User: The target is a DUF3081 family protein from Shewanella.

Target sequence: MKNEIDIQWVLRVVNKINAEGEKLDGGYKLNGLTVTSDLEGYNISIEDGRCSLHIGFHNVYDFDYPDASAIENFMARMRQVASSTAD

Starting antibody Fv, numbered sequentially along each chain: VH: QVQLVQSGAEVKKPGSSVKVSCKASGGTFSNKILSWVRQAPGQGLEWMGWINPSSGAANYAQKFQGRVIITADESSNTAYMELNSLKSEDTAVYYCAKDVKVKVKKGGKLEDELQVIWGQGTMVTVSS VL: DIVLTQTPLSLPVSLGDQASISCRSSQSFLYSEELVQRHWYLQKPGQSPKLLIYKVSNRASGVPDRFSGSGSGTDFTLKISRVEAEDLGVYFCSQRFFNSAITFGAGTKLELK

Folding the sequences together gives this model.
Amino acid sequence: MKNEIDIQWVLRVVNKINAEGEKLDGGYKLNGLTVTSDLEGYNISIEDGRCSLHIGFHNVYDFDYPDASAIENFMARMRQVASSTAD
Amino acid sequence: QVQLVQSGAEVKKPGSSVKVSCKASGGTFSNKILSWVRQAPGQGLEWMGWINPSSGAANYAQKFQGRVIITADESSNTAYMELNSLKSEDTAVYYCAKDVKVKVKKGGKLEDELQVIWGQGTMVTVSS
Amino acid sequence: DIVLTQTPLSLPVSLGDQASISCRSSQSFLYSEELVQRHWYLQKPGQSPKLLIYKVSNRASGVPDRFSGSGSGTDFTLKISRVEAEDLGVYFCSQRFFNSAITFGAGTKLELK
């Protein structure tokens, strides 16, 4: 997939996970996605156990994944969070 | 125990430039945001920009865009803030500041806490 | 442009009083409020600012427990349960969304009556 990641959209998903997710050691979890951040709040990581998305300075990102199926599952989880209505 | 030591006071004429240095000592400069903040006499704090010294990436306040250049030399543990086309309203104390993590024990757990280390400030006076 | 409005701008107290300082952001980050970093600083006369409270409610290392922070949404508050002489000075709130610009409030001068 050659499409660039929409950082603003990802940050909205992160916000929902932080606001609505289950608090765990080191982060928050919602819909199989775990969000962690550094103490200073300049870096964010989102993981589902197979994929890892890191967003840092200048909104430069690094997306680590094993295969296309893992990407599809990760993005499906992200879209489900993005489309949910606050309960 | 990181300390930030800034260059000395400067008196400048309108239209000139100033370059203030900020050197980290007692630790490494590495990998964390360093900010520049100024304070005019009797006034509040005004953020000018930050730099990631490892990557050289910098972000500037819109007010200073085009007049300020923030750089870092990781090998000498020194950051610089250059302000061009000086006006009398640029008379201020200029600070560098750096976020650091401190490990502390809370309720039987070792946890990270945030600290911010500030330089001593550099007075820049712009007058004719 | 984001504005942080601090109230009051001047807060005269007697030693031992409670003190409360409020900060309000002009902009809501409706879908991103959890990414907003909100801090409090104290600047004593002739000194550099010092961090007191980070991320709304966490005391920085070495800050006495008479200082506390709270807040929700666009509003956050610093409280001092019993003002001591060493607490006098100017208090600044700050706000930053993720890795963007930092905004400071105008400051609140805590001073003796």
């Amino acid at each position: 997939m050659k499409n660039e990641i929409d950082i603003q959209w990802v940050l909205r998903v992160v916000n929902k996970i932080n606001a609505e997710g289950e608090k765990l050691d080191g982060g928050y979890k919602l819909n199989g996605l775990t969000v962690t951040s550094d103490l200073e709040g300049y870096n964010i990581s989102i993981e589902d156990g197979r994929c890892s998305l890191h967003i840092g300075f200048h909104n430069v990102y690094d997306f680590d994944y094993p295969d296309a199926s893992a990407i599809e599952n990760f993005m499906a989880r992200m879209r489900q969070v993005a489309s949910s209505t606050a309960d | 125990q990181v300390q930030l030591v800034q260059s000395g006071a400067e008196v400048k004429k309108p239209g000139s430039s100033v370059k203030v240095s900020c050197k980290a000592s007692g630790g490494t400069f590495s990998n964390k945001i360093l900010s520049w903040v100024r304070q005019a006499p009797g006034q509040g704090l005004e953020w000018m920009g930050w730099i990631n010294p490892s990557s050289g990436a910098a972000n500037y306040a819109q007010k200073f865009q085009g007049r300020v250049i923030i750089t870092a030399d990781e090998s000498s543990n020194t950051a610089y803030m250059e302000l061009n086309s000086l006006k009398s309203e640029d008379t201020a104390v200029y600070y560098c500041a750096k976020d650091v993590k401190v490990k502390v024990k809370k309720g039987g757990k070792l946890e990270d806490e945030l600290q911010v280390i500030w330089g001593q400030g550099t007075m820049v006076t712009v007058s004719s | 442009d984001i504005v942080l409005t601090q109230t009051p701008l001047s807060l005269p107290v007697s030693l031992g009083d409670q003190a409360s300082i409020s900060c309000r952001s002009s902009q809501s980050f409706l879908y991103s409020e959890e990414l907003v970093q909100r801090h409090w600083y104290l600047q004593k006369p002739g000194q550099s600012p010092k961090l007191l409270i980070y991320k709304v409610s966490n005391r920085a290392s070495g800050v006495p427990d008479r200082f506390s922070g709270s807040g929700s949404g666009t509003d956050f508050t610093l409280k001092i349960s019993r003002v001591e002489a060493e607490d006098l000075g100017v208090y600044f709130c700050s706000q930053r969304f993720f890795n963007s610009a930092i905004t400071f409030g105008a400051g609140t001068k805590l001073e003796l009556k």

All structures and binding outcomes here are computed predictions, untested by experiment.

What does the first step, VL F98R in CDR-L3, do?

Model: Predicted binding is reduced. VL F98 nestles among target L11, Y42, N43, I44 and I55, whereas the arginine cannot be placed reliably. This largely hydrophobic patch probably suits a ring better than a charge. The starting design remains the running best.

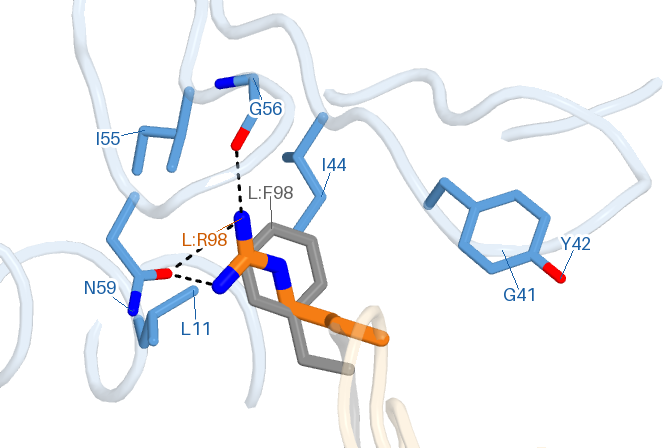
VL F98R near target L11, Y42, I44 and I55, with the old side chain gray, the new one orange and target residues blue. Here and below, any dashes link polar atoms that lie close in one sampled model; only those that persist from model to model count as bonds in the text.

User: What about VL L30E with VL Q37R, both in CDR-L1?

Model: The pair ranks far better and becomes the running best. VL L30 has no stable contact, while the glutamate makes a backbone hydrogen bond to target N15. VL Q37 only grazes target E40 and G41; arginine rests against both and hydrogen-bonds to the backbone of target D38 and L39. A long, positive side chain plausibly suits this acidic loop, though neither edit can take sole credit.

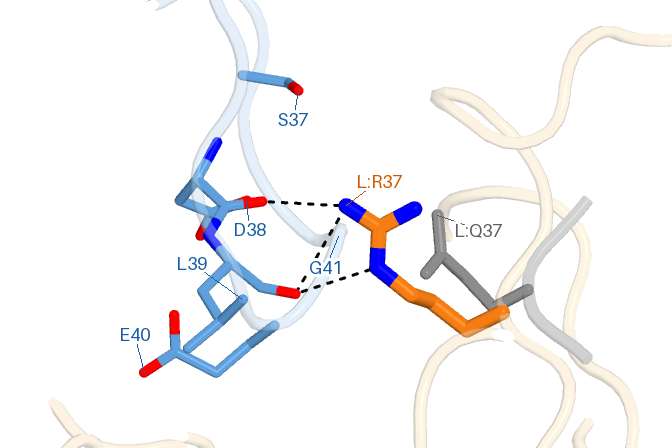
VL Q37R beside target S37 through G41.

User: How does VH D99E in CDR-H3 fare together with VL Y31G in CDR-L1?

Model: Predicted affinity falls sharply, so both are dropped. VH D99 lies against target E40 and Y42 and hydrogen-bonds to the latter, but the longer glutamate hardly meets either. Glycine loses most of VL Y31's contact with target N15, and neighbouring VL S32 loses its hydrogen bonds to target N15 and N18. Either edit could be responsible.

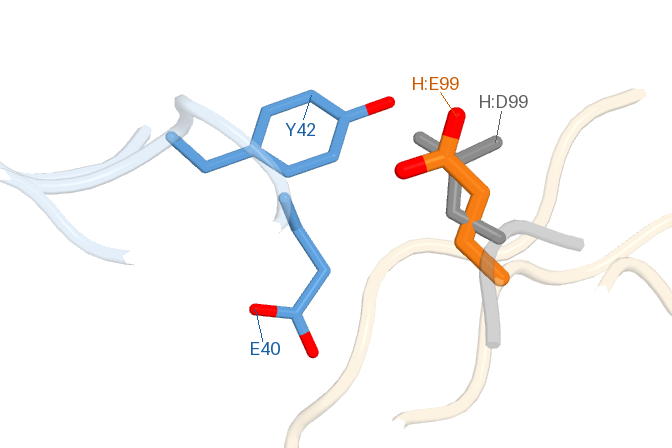
VH D99E with target E40 and Y42.

User: And VL Y31G alone?

Model: It ranks worse than the running best and is set aside. Glycine only skims target N15, N18 and A19, and the hydrogen bonds from VL S32 to target N18 and VL E34 to target S37 disappear. The tyrosine may support this arrangement of CDR-L1. The milder drop suggests that VH D99E adds its own cost in the previous step.

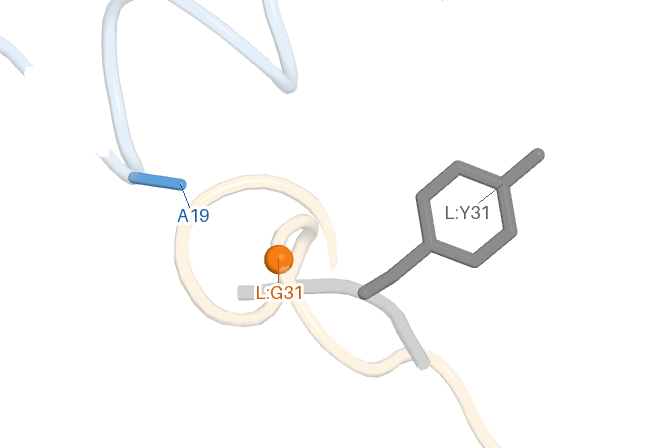
VL Y31G near target A19, with the old binder laid onto the new pose.

User: What happens with VL E34Q plus VL F97P?

Model: This design underperforms in silico and is not kept. VL E34 touches target N18 and Y28 and hydrogen-bonds to target S37; glutamine instead sits along the target helix at N15, N18 and A19. In CDR-L3, proline gives up VL F97's hydrophobic contact with target L11. The two effects cannot be separated.

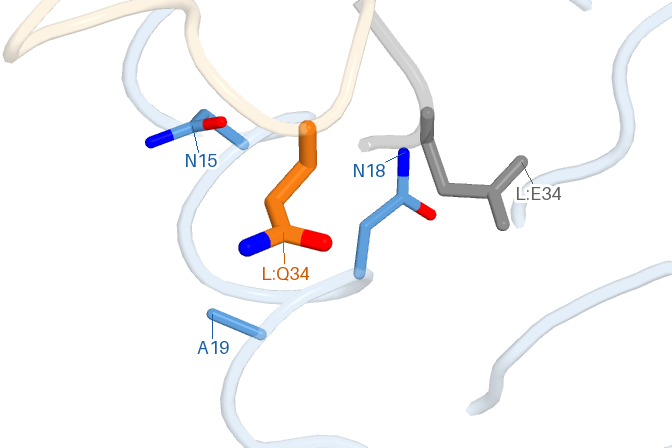
VL E34Q with target N15, N18 and A19, the old binder overlaid on the new pose.

User: Suppose VH K101A in CDR-H3 is combined with VL S32F.

Model: The result is inferior by the score, and the running best stands. Alanine retains the lysine's contact with target L39 and adds a backbone hydrogen bond to target E40. Phenylalanine trades serine's hydrogen bonds to target N15 and N18 for contact with target L11 and R12, while VL E34 lets go of target Y28 and S37. The lost polar contacts may outweigh the gains.

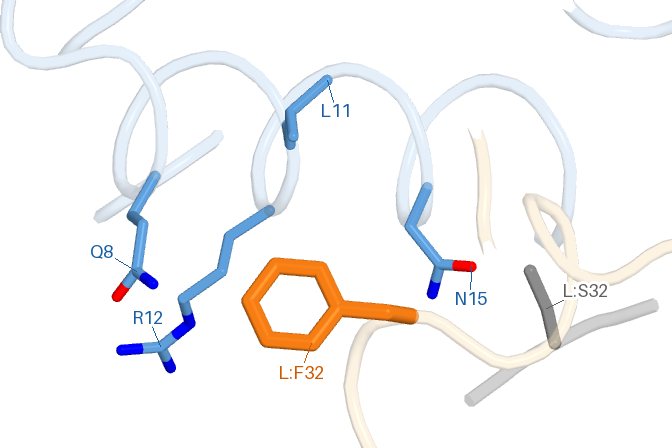
VL S32F near target Q8, L11, R12 and N15, the old binder overlaid on the new pose.

User: What does VL Y31G with VL R37Q give?

Model: It ranks worse, so neither edit carries forward. Glycine replaces the tyrosine's packing against target N15 with a backbone hydrogen bond, and VL S32 loses its bonds to target N15 and N18. Glutamine surrenders the arginine's hydrogen bonds to the backbone of target D38 and L39. That looks costly, but VL Y31G alone also ranks worse, so the glutamine's share is unclear.

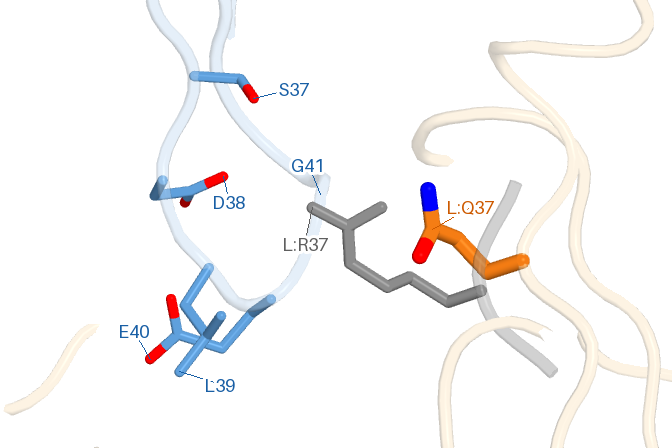
VL R37Q beside target S37 through G41.

User: And VL S32F with VL R37Q?

Model: Predicted binding is greatly reduced, and both are discarded. Phenylalanine again turns to target L11 and R12, VL E34 loses target Y28 and S37, and glutamine merely brushes target E40 and G41. The drop exceeds that of VL S32F with VH K101A, which suggests that the arginine's hold on the acidic loop matters.

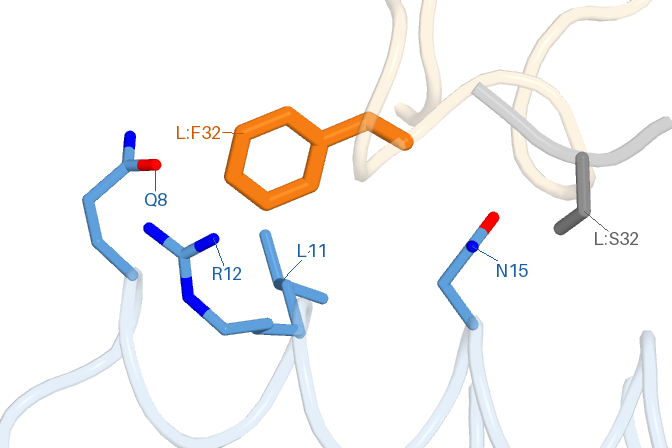
VL S32F with target Q8, L11, R12 and N15, the old binder superimposed on the new pose.

User: How does VL F98R behave on the current running best?

Model: It is far inferior by the score and is not adopted. Arginine now hydrogen-bonds to target N59 and the backbone of target G56, but abandons the ring's contacts with target L11, Y42, N43, I44 and I55. VH W50 also loses target Y42. The polar bonds apparently cannot replace the hydrophobic packing.

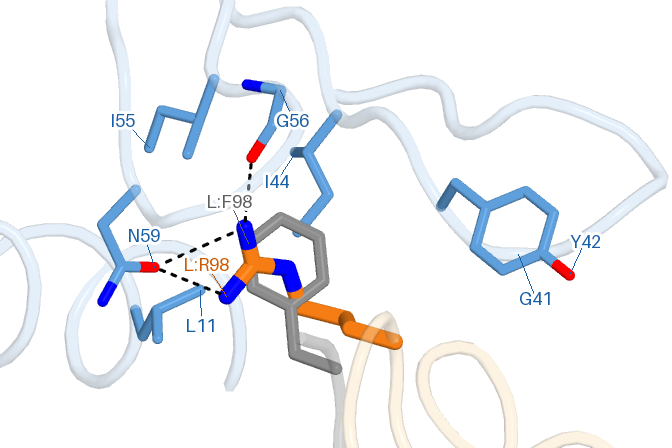
VL F98R among target L11, Y42, I44, I55, G56 and N59.

User: What about VH N59L in CDR-H2 with VL R37Y?

Model: Predicted affinity falls, leaving the running best in place. Leucine touches target H58 just as asparagine does. Tyrosine keeps only target G41 from the arginine's contacts and makes neither bond to the target backbone. That loss is the likelier cause, though this step does not isolate it.

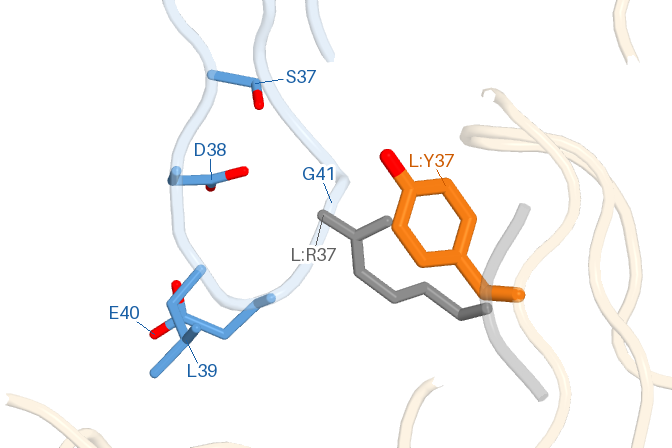
VL R37Y alongside target S37 through G41.

User: What comes of VL S32F with VL E34T?

Model: This pair outperforms the running best in silico and replaces it. Phenylalanine lies against target L11 and R12, giving up serine's hydrogen bonds. Threonine leaves the glutamate's partners, target Y28 and S37, to sit against target N15, N18 and A19, hydrogen-bonding to the first two. VL Y31 and VL E33 gain backbone bonds to target N15.

Since the earlier pairs containing VL S32F underperform, threonine's small hydroxyl-bearing side chain may be restoring the polar contacts that leave with the serine. Neither edit is tested alone.

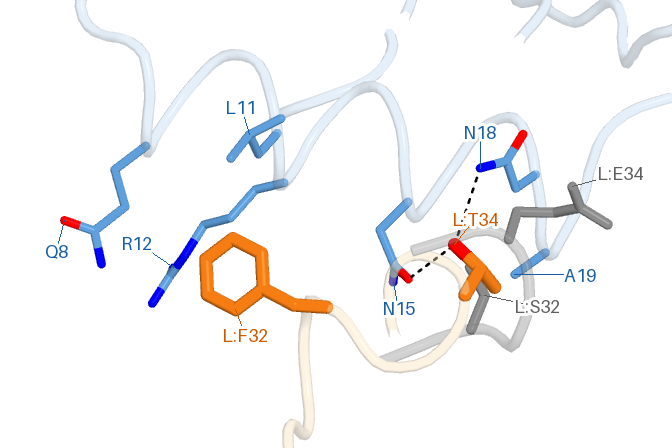
VL E34T and VL S32F with target L11, R12, N15, N18 and A19, the old binder overlaid on the new pose.

User: From there, what does VL Y31L do?

Model: Predicted binding is essentially unchanged, so tyrosine stays. Leucine keeps both the contact with target R12 and the backbone hydrogen bond to target N15. The aromatic ring seems dispensable here.

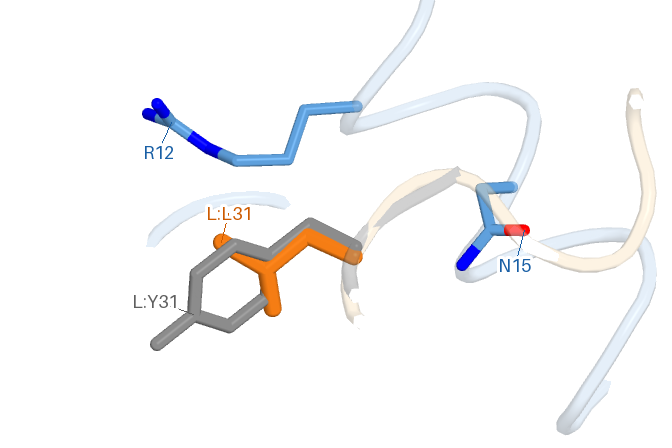
VL Y31L next to target R12 and N15.

User: And VL F32V?

Model: It ranks about the same, and phenylalanine is retained. Valine still reaches target L11 and R12, and VL L35 picks up target I44. A smaller hydrophobic side chain appears sufficient.

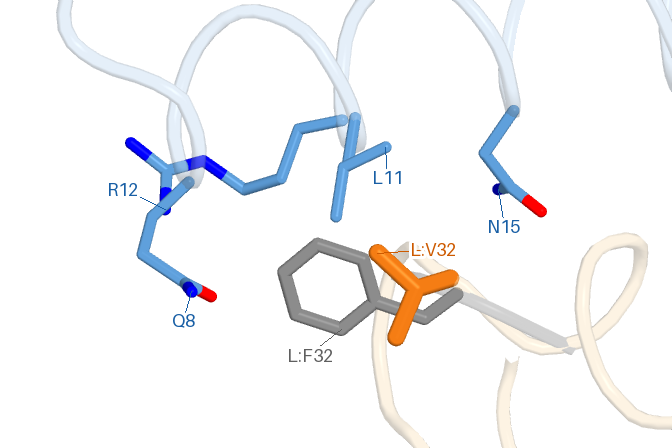
VL F32V with target Q8, L11, R12 and N15.

User: How about VL F32L with VL F98Y?

Model: Predicted affinity falls steeply, and neither is kept. Leucine shifts from target L11 and R12 to target V14 and N15, and VL E33 and VL T34 lose their backbone bonds to target N15. Tyrosine keeps target Y42 and I44 and bonds to the backbone of target G56, but loses target L11, N43 and I55. Its hydroxyl may displace the ring, although the CDR-L1 shift could also explain the result.

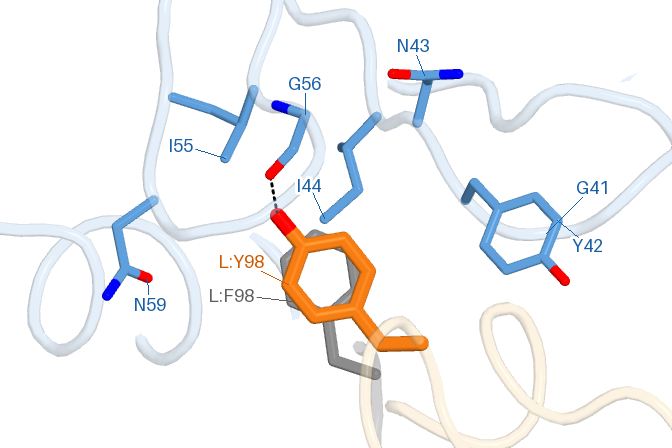
VL F98Y among target Y42, N43, I44, I55 and G56.

User: What about VH I33L in CDR-H1 with VL F98L?

Model: The design ranks far worse, so the running best holds. At VH 33, either side chain touches target Y42 and F57. At VL 98, leucine makes only glancing contact with the patch that phenylalanine fills. VH W50 also loses target F57, and VH A58 its backbone bond to target H58. Hydrophobicity without the ring's size and shape may be inadequate, though the VH edit could contribute.

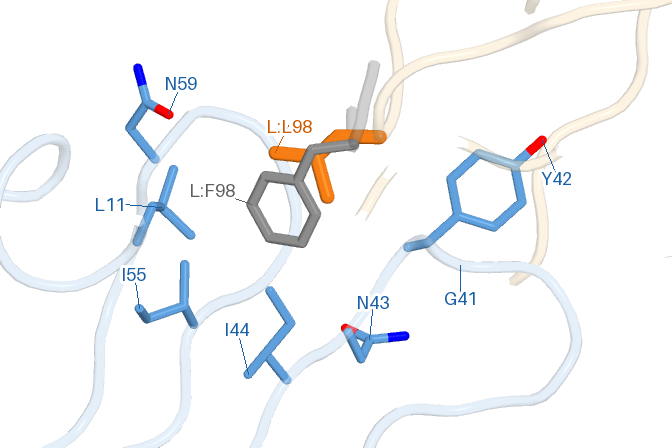
VL F98L with target L11, Y42, N43, I44 and I55.

User: What does VL Y31G do on this running best?

Model: Predicted binding is improved, and the edit is kept. Glycine loses the tyrosine's contact with target R12 but retains the backbone bond to target N15, and VL E33 gains another hydrogen bond to that residue. The same edit underperforms before VL S32F and VL E34T arrive, so glycine's flexibility may help only once those neighbours anchor the loop.

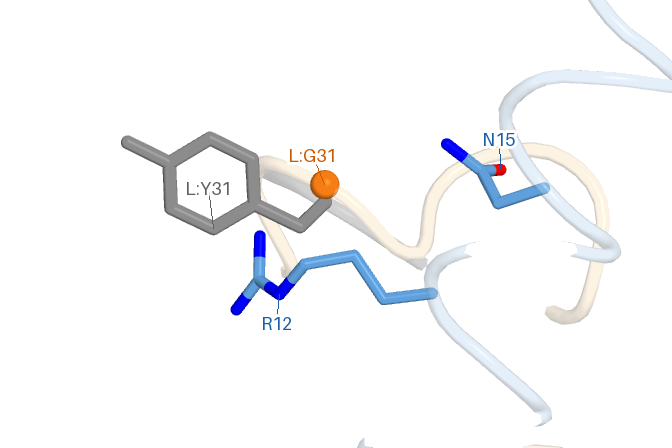
VL Y31G beside target R12 and N15.

User: Which design is best overall?

Model: The one carrying VL L30E, Y31G, S32F, E34T and Q37R, with VH unchanged. It ranks far better than the start, and its interface is predicted with confidence.

Final sequence: VH: QVQLVQSGAEVKKPGSSVKVSCKASGGTFSNKILSWVRQAPGQGLEWMGWINPSSGAANYAQKFQGRVIITADESSNTAYMELNSLKSEDTAVYYCAKDVKVKVKKGGKLEDELQVIWGQGTMVTVSS VL: DIVLTQTPLSLPVSLGDQASISCRSSQSFEGFETLVRRHWYLQKPGQSPKLLIYKVSNRASGVPDRFSGSGSGTDFTLKISRVEAEDLGVYFCSQRFFNSAITFGAGTKLELK

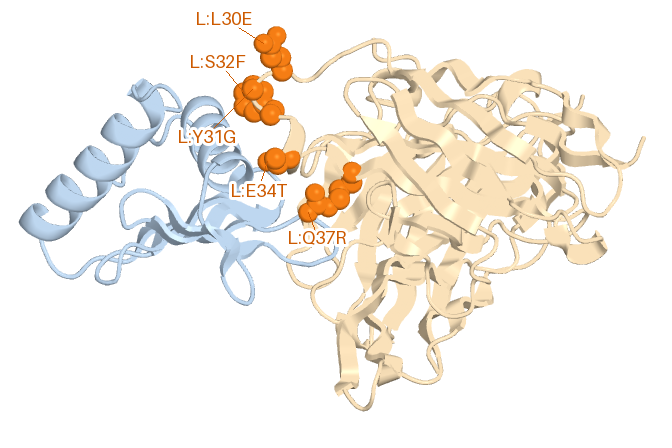
The whole final complex, with the target pale blue, the binder pale orange and side chains that differ from the start as orange spheres.

User: What does this target want from a binder?

Model: The predictions favor phenylalanine at VL 98 against target L11, Y42, I44 and I55, flanked by hydrogen bonds from VL R96 and VL N99. Along the target helix, they favor phenylalanine or valine at VL 32 against target L11 and R12, paired with threonine at VL 34 bonding to target N15 and N18. Glycine at VL 31 is favored only in that setting.

Near the acidic target loop, they favor arginine at VL 37, with a caveat: it arrives alongside VL E30, and neither is among the final model's main contacts. The unchanged VH supplies a salt bridge from VH K32 to target E40, a short acidic VH D99 beside it, and hydrophobic VH I33 and VH W50 against target F57.

The predictions argue against arginine at VL 98 and, less certainly because the edits come in pairs, against tyrosine or leucine there, glutamate at VH 99, and glutamine or tyrosine at VL 37.